Designing a nanobody against a Reichenbachiella antitoxin

The target is an MbcA/ParS/Xre antitoxin family protein from Reichenbachiella.

Target sequence: MKTKEITFELIYQFGEDVFEDREYFIEWLTLPCRNLANKKPVELLDSGMGRLEVYNALGRIEYGIFG

Starting nanobody, numbered sequentially along the chain: QVQLQESGGGLVQPGGSLRLSCIASGRTSRILAMGWFRQVPGKERTFVSGIRLGKDTTYYVNSVKGRFTISRDRAKNTVYLQMNSLKPEDTAVYYCAAKLMPSDRKYWGQGTQVTVSS

In silico complex, binder last:
């Protein structure tokens, strides 16, 4: 199994886990994100590639907190 | 805004111990993680240890594992670094850092000098 489509549900599950707060995660979705070339994550959720980009940005936050 | 205040640095013999403290004030509810970096003159700050405040997951650079322990006091918004078995190579200015959510912003303390010398 190689390529999976990143679903809206997976992003919300992961994002809530990363921020440990649903409201902070929702806020993050609406703010320009440096790891996404200053795009708002919410603007990327309508495409499979955009959802993959958001998922990877969340991973960078979760696993790269201090670098 | 978040403000960080370090304390606990000083001069100690090799093999000795110090405990650093970092108190966070201001909008502390948005702090995702806190930790410690250190810097010697002429070099970049390097990661030492960190802790996720919600999950309490701890992180250490390999050179301090088994000797340093990071912990925190939830009630006081304070993070501690217990440094045991200190070596001359641990000599540096130690900076507290806080990473806030949802932004990528980091805040730094003023630094506290740790000197390990015979």
């Amino acid at each position: 199994m190689k390529t999976k489509e990143i679903t809206f549900e997976l992003i919300y599950q992961f994002g809530e886990d990363v921020f440990e707060d649903r409201e902070y995660f929702i806020e993050w979705l609406t703010l320009p994100c440096r790891n996404l070339a200053n795009k708002k994550p919410v603007e990327l959720l309508d495409s499979g590639m955009g959802r993959l980009e958001v998922y990877n940005a969340l991973g960078r936050i979760e696993y790269g907190i201090f670098g | 805004q978040v403000q960080l205040q370090e304390s606990g640095g000083g001069l100690v013999q090799p093999g000795g111990s110090l405990r650093l403290s970092c108190i966070a004030s201001g909008r502390t509810s948005r702090i995702l993680a806190m930790g410690w970096f250190r810097q010697v003159p002429g070099k970049e700050r390097t990661f030492v240890s960190g802790i996720r405040l919600g999950k309490d997951t701890t992180y250490y650079v390999n050179s301090v594992k088994g000797r340093f322990t990071i912990s925190r006091d939830r009630a006081k918004n304070t993070v501690y670094l217990q440094m045991n078995s200190l070596k001359p190579e641990d000599t540096a200015v130690y900076y507290c850092a806080a990473k806030l959510m949802p932004s990528d912003r980091k805040y730094w303390g003023q630094g506290t000098q740790v000197t390990v010398s015979s």

All structures and outcomes here come from computational predictions of the binding interface, not from measurements.

1. Is S29W+A33V+P102M expected to enhance or reduce affinity? Result: It is expected to reduce it. These swaps add hydrophobic bulk at two places in the binder's CDR1 loop and one in CDR3. Neither the variant nor the starting design can be placed reliably on the target, so no contact explains the decline. The starting design remains the baseline, the best so far, on which the next swaps are made.

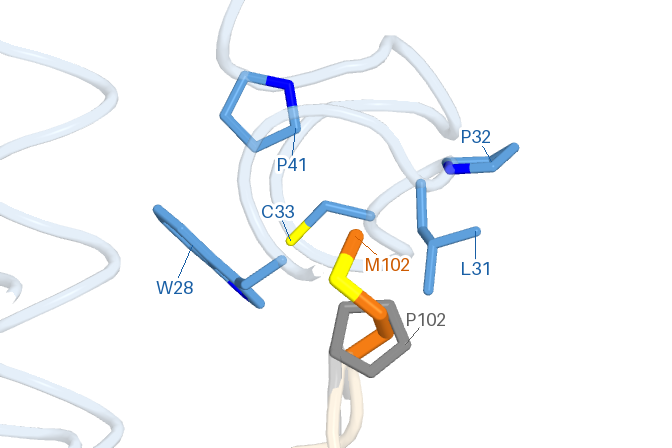
P102M is shown with the old binder laid onto the new pose, the old side chain in gray, the new in orange, and target residues including Trp28, Leu31 and Pro32 in blue. Throughout, dashed lines are the polar contacts of just the one model drawn; the discussion ignores those that don't recur across predictions.

2. If only variants that improve predicted binding are kept, does M34W+G35E+M101F qualify? Result: It does not; predicted binding goes down. Two binder methionines, in CDR1 and CDR3, become aromatic, and a CDR1 glycine gains an acidic side chain. The binding geometry is uncertain before and after, leaving the cause open.

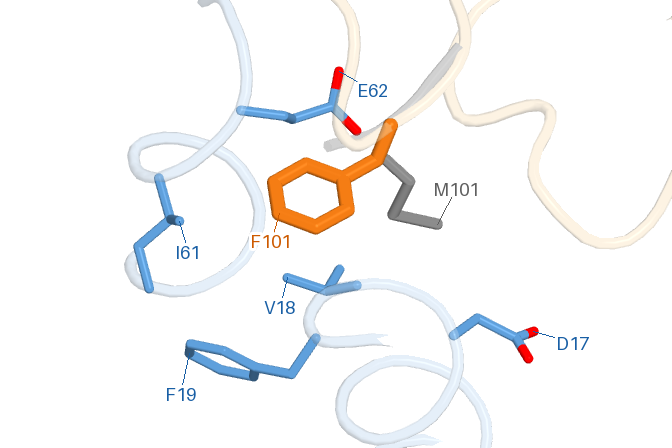
M101F is shown near target Val18, Phe19 and Ile61, with the old binder overlaid on the new pose.

3. Would you expect S29P+R30L+R52K to help this binder engage the target? Result: No, modelled engagement seems about the same. CDR1 gains a rigid proline and loses a positive charge, while CDR2 trades one basic residue for another. There is still no dependable picture of the complex, and the baseline stays.

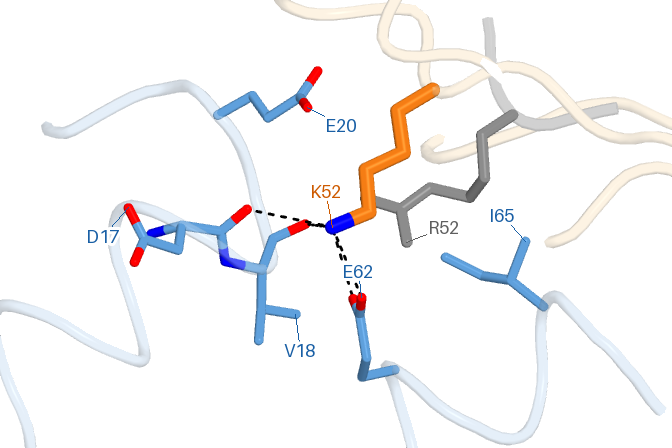
R52K is shown with target Asp17, Val18, Glu20, Glu62 and Ile65.

4. What do you predict R30I+K55R+K99Q does to target engagement? Result: Engagement is predicted to weaken. The swaps remove positive charges from CDR1 and CDR3 while keeping one in CDR2. Without a settled placement for either design, the loss cannot be traced to any target residue.

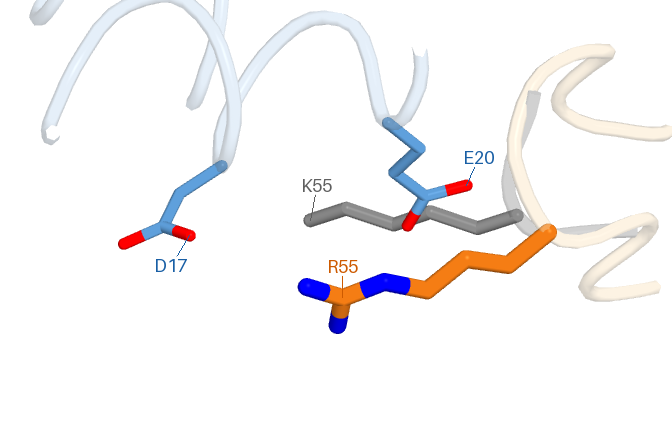
K55R appears beside target Asp17 and Glu20, with the old binder laid onto the new pose.

5. How does G50A+K99R+P102R fare against the target compared with the baseline? Result: It is predicted to fare worse. CDR2 gains a methyl group and CDR3 two long, charged arginines. The modelled contacts are again too uncertain to say why this fails to help.

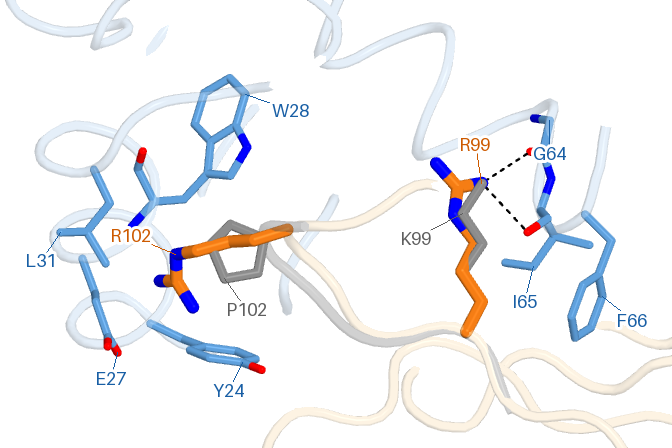
P102R and K99R appear with target residues including Trp28, Leu31 and Ile65, the old binder overlaid on the new pose.

6. Should P102T raise or lower affinity? Result: It is expected to raise it, and this variant becomes the baseline. The nanobody now takes up a well-defined position, with Thr102 in CDR3 resting against target Leu31 and forming a backbone-to-backbone hydrogen bond with target Arg34. Proline restricts the backbone and has no amide hydrogen to donate, so replacing it plausibly lets CDR3 pair with this target loop.

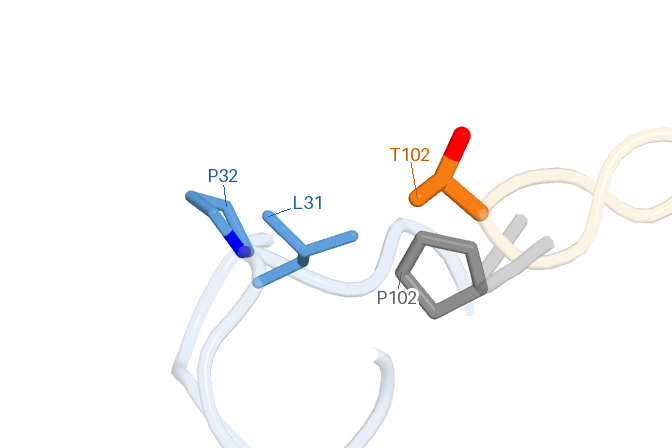
P102T is shown beside target Leu31 and Pro32, with the old binder laid onto the new pose.

7. Does R52K+M101S make the cut if improved predicted binding is the requirement? Result: It does; predicted binding rises greatly, and both swaps join the baseline. In CDR2, Lys52 keeps the arginine's hydrogen bonds to the backbone of target Asp17 and Val18 and its salt bridge to target Glu62, but loses the bridge to Glu20. In CDR3, Met101 lay against target Phe19, Tyr24, Trp28 and Leu31. The smaller Ser101 still touches the first two and hydrogen-bonds to Tyr24, which binder Arg30 now also reaches, although binder Thr102 slips away from target Leu31. Serine may let the loops settle closer to this helix, but the gain belongs to the pair of swaps.

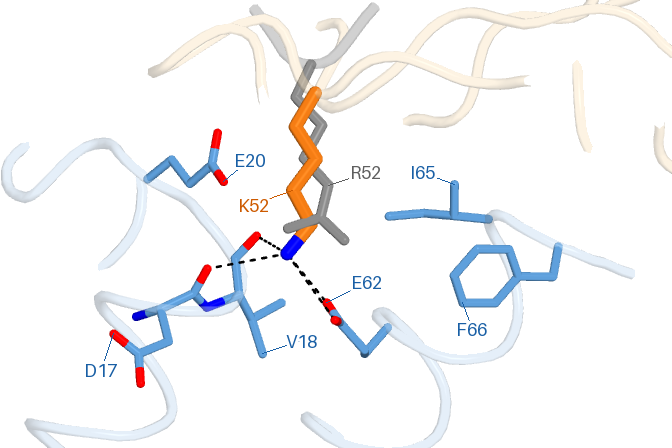
R52K is shown among target Asp17, Val18, Glu20, Glu62, Ile65 and Phe66.

8. Is D104T+K106L likely to help the binder engage? Result: No, it is predicted to hinder engagement severely. In the baseline's CDR3, Asp104 hydrogen-bonds to target Asn35, while Lys106 bonds to the backbone of target Gly64 and Gly67 and leans on Ile65. With both replaced, the complex is no longer reliably predicted. Losing these polar anchors may be responsible, though this round cannot separate the two swaps.

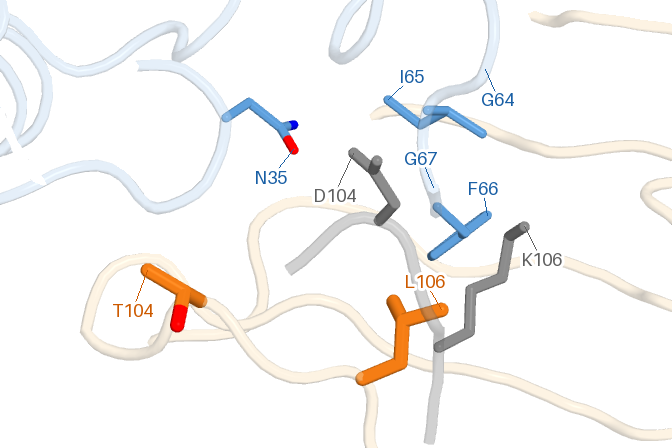
K106L and D104T are shown with target Asn35 and Gly64 through Gly67.

9. What is the likely consequence of L32Y+K99Q+K106L for engagement? Result: Much stronger engagement is predicted, and all three swaps are carried forward. In CDR1, Leu32 touched target Phe19 and Tyr24. Tyr32 instead nestles among target Val18, Phe19, Ile61 and Phe66 and hydrogen-bonds to the backbone of Glu62, so a ring with a polar tip appears to suit this hydrophobic patch. In CDR3, Gln99 keeps the lysine's contact with target Gly64 and adds hydrogen bonds to the backbone of target Ile61 and Ile65. Binder Leu106 gives up the lysine's hydrogen bonds but stays against target Ile65. Both K99Q and K106L appeared in losing variants earlier, a reminder that a combination's result need not apply to each member.

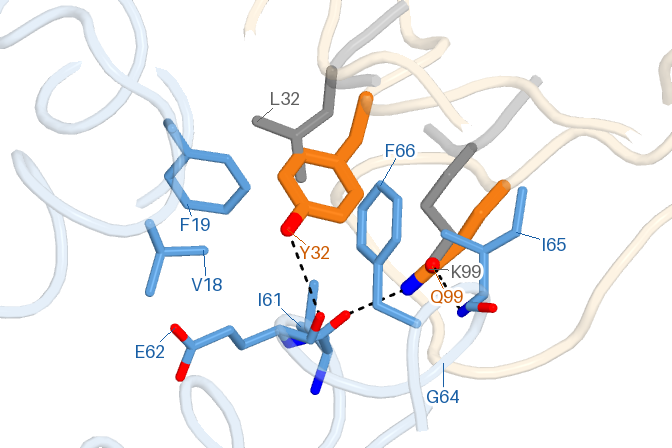
L32Y and K99Q are shown with target residues including Val18, Phe19, Ile61, Glu62, Ile65 and Phe66.

10. Is T102N expected to be affinity-enhancing or affinity-reducing? Result: It is expected to be strongly reducing. Binder Asn102 keeps the backbone bond to target Arg34 but loses threonine's contact with target Leu31, and nearby binder Asp104 loses part of its hold on target Asn35. Threonine's branched shape may both meet the leucine and steady this stretch of CDR3. The Leu31 contact alone is probably not the whole explanation, since round 7 improves while losing it.

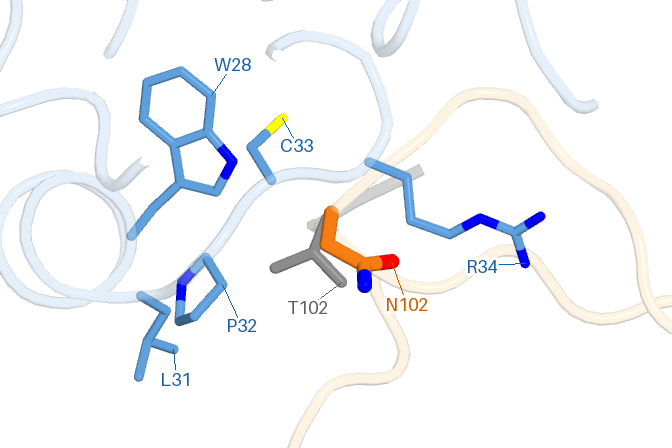
T102N is shown with target Trp28 and Leu31 through Arg34.

11. With room only for variants predicted to bind better, would you keep Y32L+K55H+T102M? Result: No; predicted binding falls steeply. The swaps remove binder Tyr32 from the hydrophobic patch, Lys55 in CDR2 from its contact with target Glu20, and binder Thr102 from beside target Leu31. All three binding loops change and no trustworthy placement remains, so the damage cannot be apportioned.

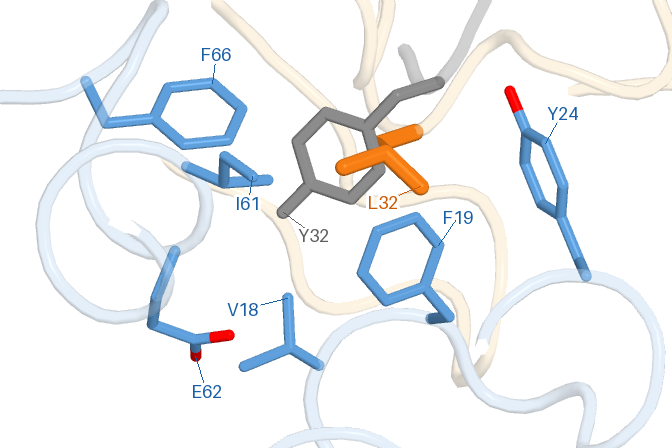
Y32L is shown with target Val18, Phe19, Tyr24, Ile61, Glu62 and Phe66.

12. Would you expect L100S to aid engagement? Result: No, it is expected to hinder it greatly, and the binder's position becomes uncertain. Leu100 in CDR3 has no consistent contact with the target, so the interface contacts do not explain this. Its hydrophobic side chain may support the loop's own shape in a way that a small, polar serine cannot.

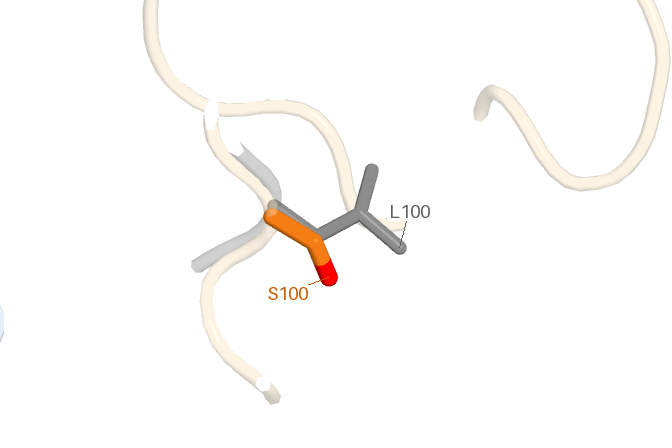
L100S is shown with no target residue near enough to draw.

13. What would you predict for engagement after D56H+S101I+L106H? Result: It is predicted to be far weaker. Binder Ile101 spreads onto target Glu27 and Leu31 but loses serine's hydrogen bonds to target Tyr24 and Trp28. Binder His106 only grazes target Ile65, where leucine sat against it, while His56 in CDR2 gains a backbone hydrogen bond with target Glu20. The added contacts apparently fail to make up for those lost, though no single swap can be blamed.

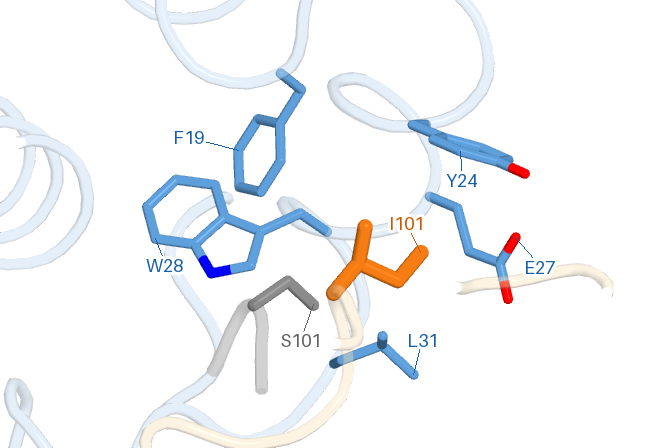
S101I is shown with target Phe19, Tyr24, Glu27, Trp28 and Leu31.

14. How does S101L+D104H+R105Q compare with the baseline? Result: It fares much worse in the prediction. Within CDR3, Leu101 lacks the hydroxyl that bonded to target Tyr24, and His104 keeps a hydrogen bond to target Asn35 but loses the backbone bond and close fit there. Binder Gln105 replaces a like-charge encounter with target Arg34 by a hydrogen bond. That looks favorable, but any benefit is hidden in this combination.

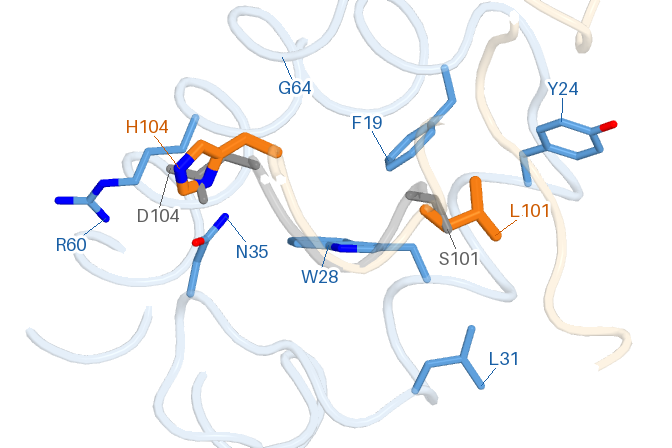
S101L and D104H are shown with target residues including Phe19, Tyr24, Trp28, Asn35 and Arg60.

15. Should Y32L strengthen or weaken affinity? Result: It is expected to weaken it sharply. Restoring the original CDR1 leucine is enough to leave the binder without a reliable placement. Leucine lacks both the broad ring that meets target Val18, Phe19, Ile61 and Phe66 and the hydroxyl that reaches the backbone of target Glu62. This lone swap shows that the baseline depends on Tyr32, without telling us whether ring or hydroxyl matters more.

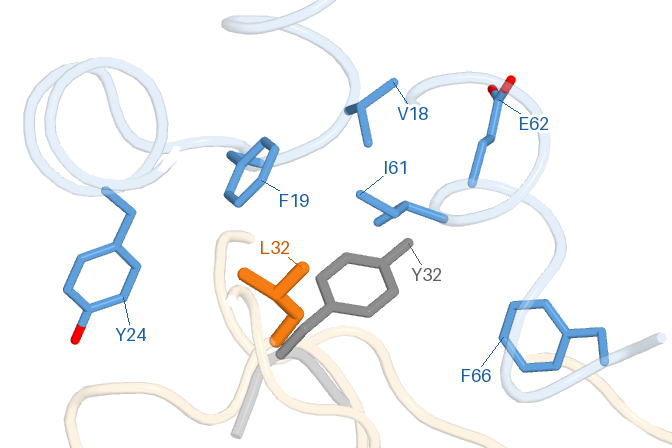
Y32L appears among target Val18, Phe19, Tyr24, Ile61, Glu62 and Phe66.

16. Does K55N+L106T qualify as an improvement in predicted binding? Result: It does not; predicted binding drops a long way. Binder Lys55 lies along target Glu20 and shares a backbone hydrogen bond with it, while binder Leu106 covers target Ile65. Shorter, polar replacements may cover these surfaces poorly, but the new complex is too uncertain to confirm that.

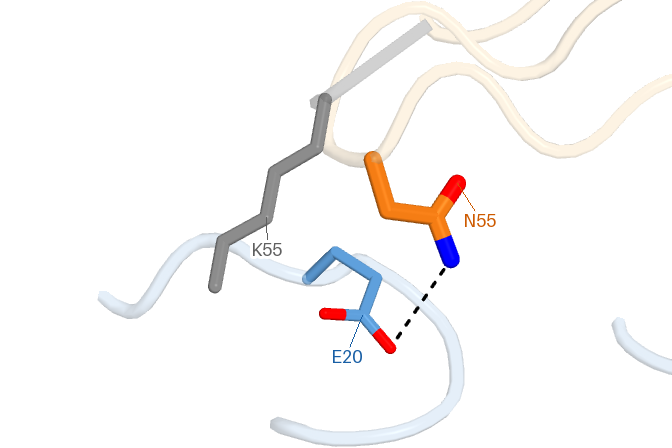
K55N is shown beside target Glu20.

17. Will R30I+T102N help the binder engage the target? Result: No, it is predicted to hinder engagement badly, with no dependable binding geometry left. In the baseline's CDR1, Arg30 forms a salt bridge with target Glu27, shares a backbone hydrogen bond with target Tyr24 and touches target Leu31. Isoleucine cannot supply that charge. However, T102N is very damaging alone, so the cost of R30I remains unknown.

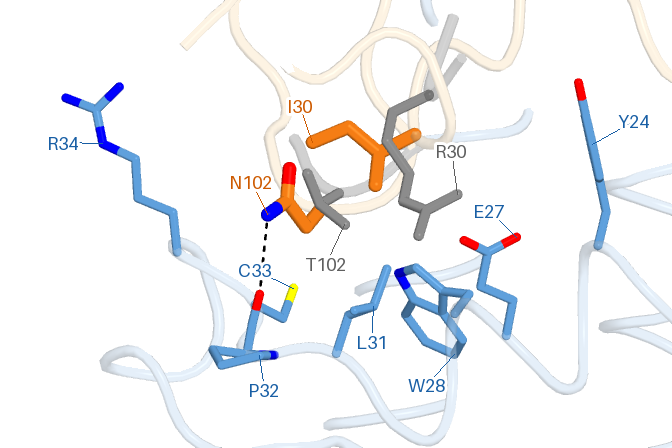
T102N and R30I are shown with target residues including Tyr24, Glu27, Leu31 and Arg34.

The best design overall is the baseline set in round 9. It carries L32Y+R52K+K99Q+M101S+P102T+K106L and is predicted to bind far better than the starting nanobody, through a confidently modelled interface.

Final sequence: QVQLQESGGGLVQPGGSLRLSCIASGRTSRIYAMGWFRQVPGKERTFVSGIKLGKDTTYYVNSVKGRFTISRDRAKNTVYLQMNSLKPEDTAVYYCAAQLSTSDRLYWGQGTQVTVSS

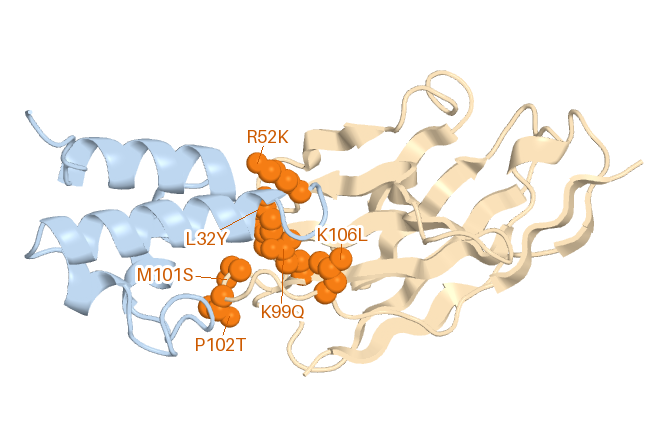
The whole final complex is shown with the target in pale blue, the binder in pale orange and the side chains that differ from the start as orange spheres.

What does this target want from a binder? The predictions favor hydrophobic cover for target Val18, Phe19, Ile61, Ile65 and Phe66, together with hydrogen bonds to the nearby backbone. Tyrosine at binder position 32 provides both. Binder Ala33, Tyr59, Leu106 and the framework residues Phe37 and Phe47 extend the cover, while the polar ends of binder Lys52 and Gln99 bond to the target's backbone.

Along target Tyr24 to Asn35, the predictions favor compact CDR3 side chains: serine at 101 to bond with target Tyr24, threonine at 102 beside target Leu31 and Arg34, and aspartate at 104 for target Asn35. Long, basic side chains meet the acidic residues, with binder Arg30 at target Glu27 and binder Lys55 at target Glu20.

The firmest preferences are for binder Tyr32, Leu100 and Thr102, each tested by a lone swap. The predictions argue against leucine at 32, proline or asparagine at 102, and serine at 100, even though Leu100 makes no steady target contact. With less certainty, since these swaps come only in groups, they also disfavor bulky hydrophobic residues at 101, replacing Asp104, and histidine or threonine at 106.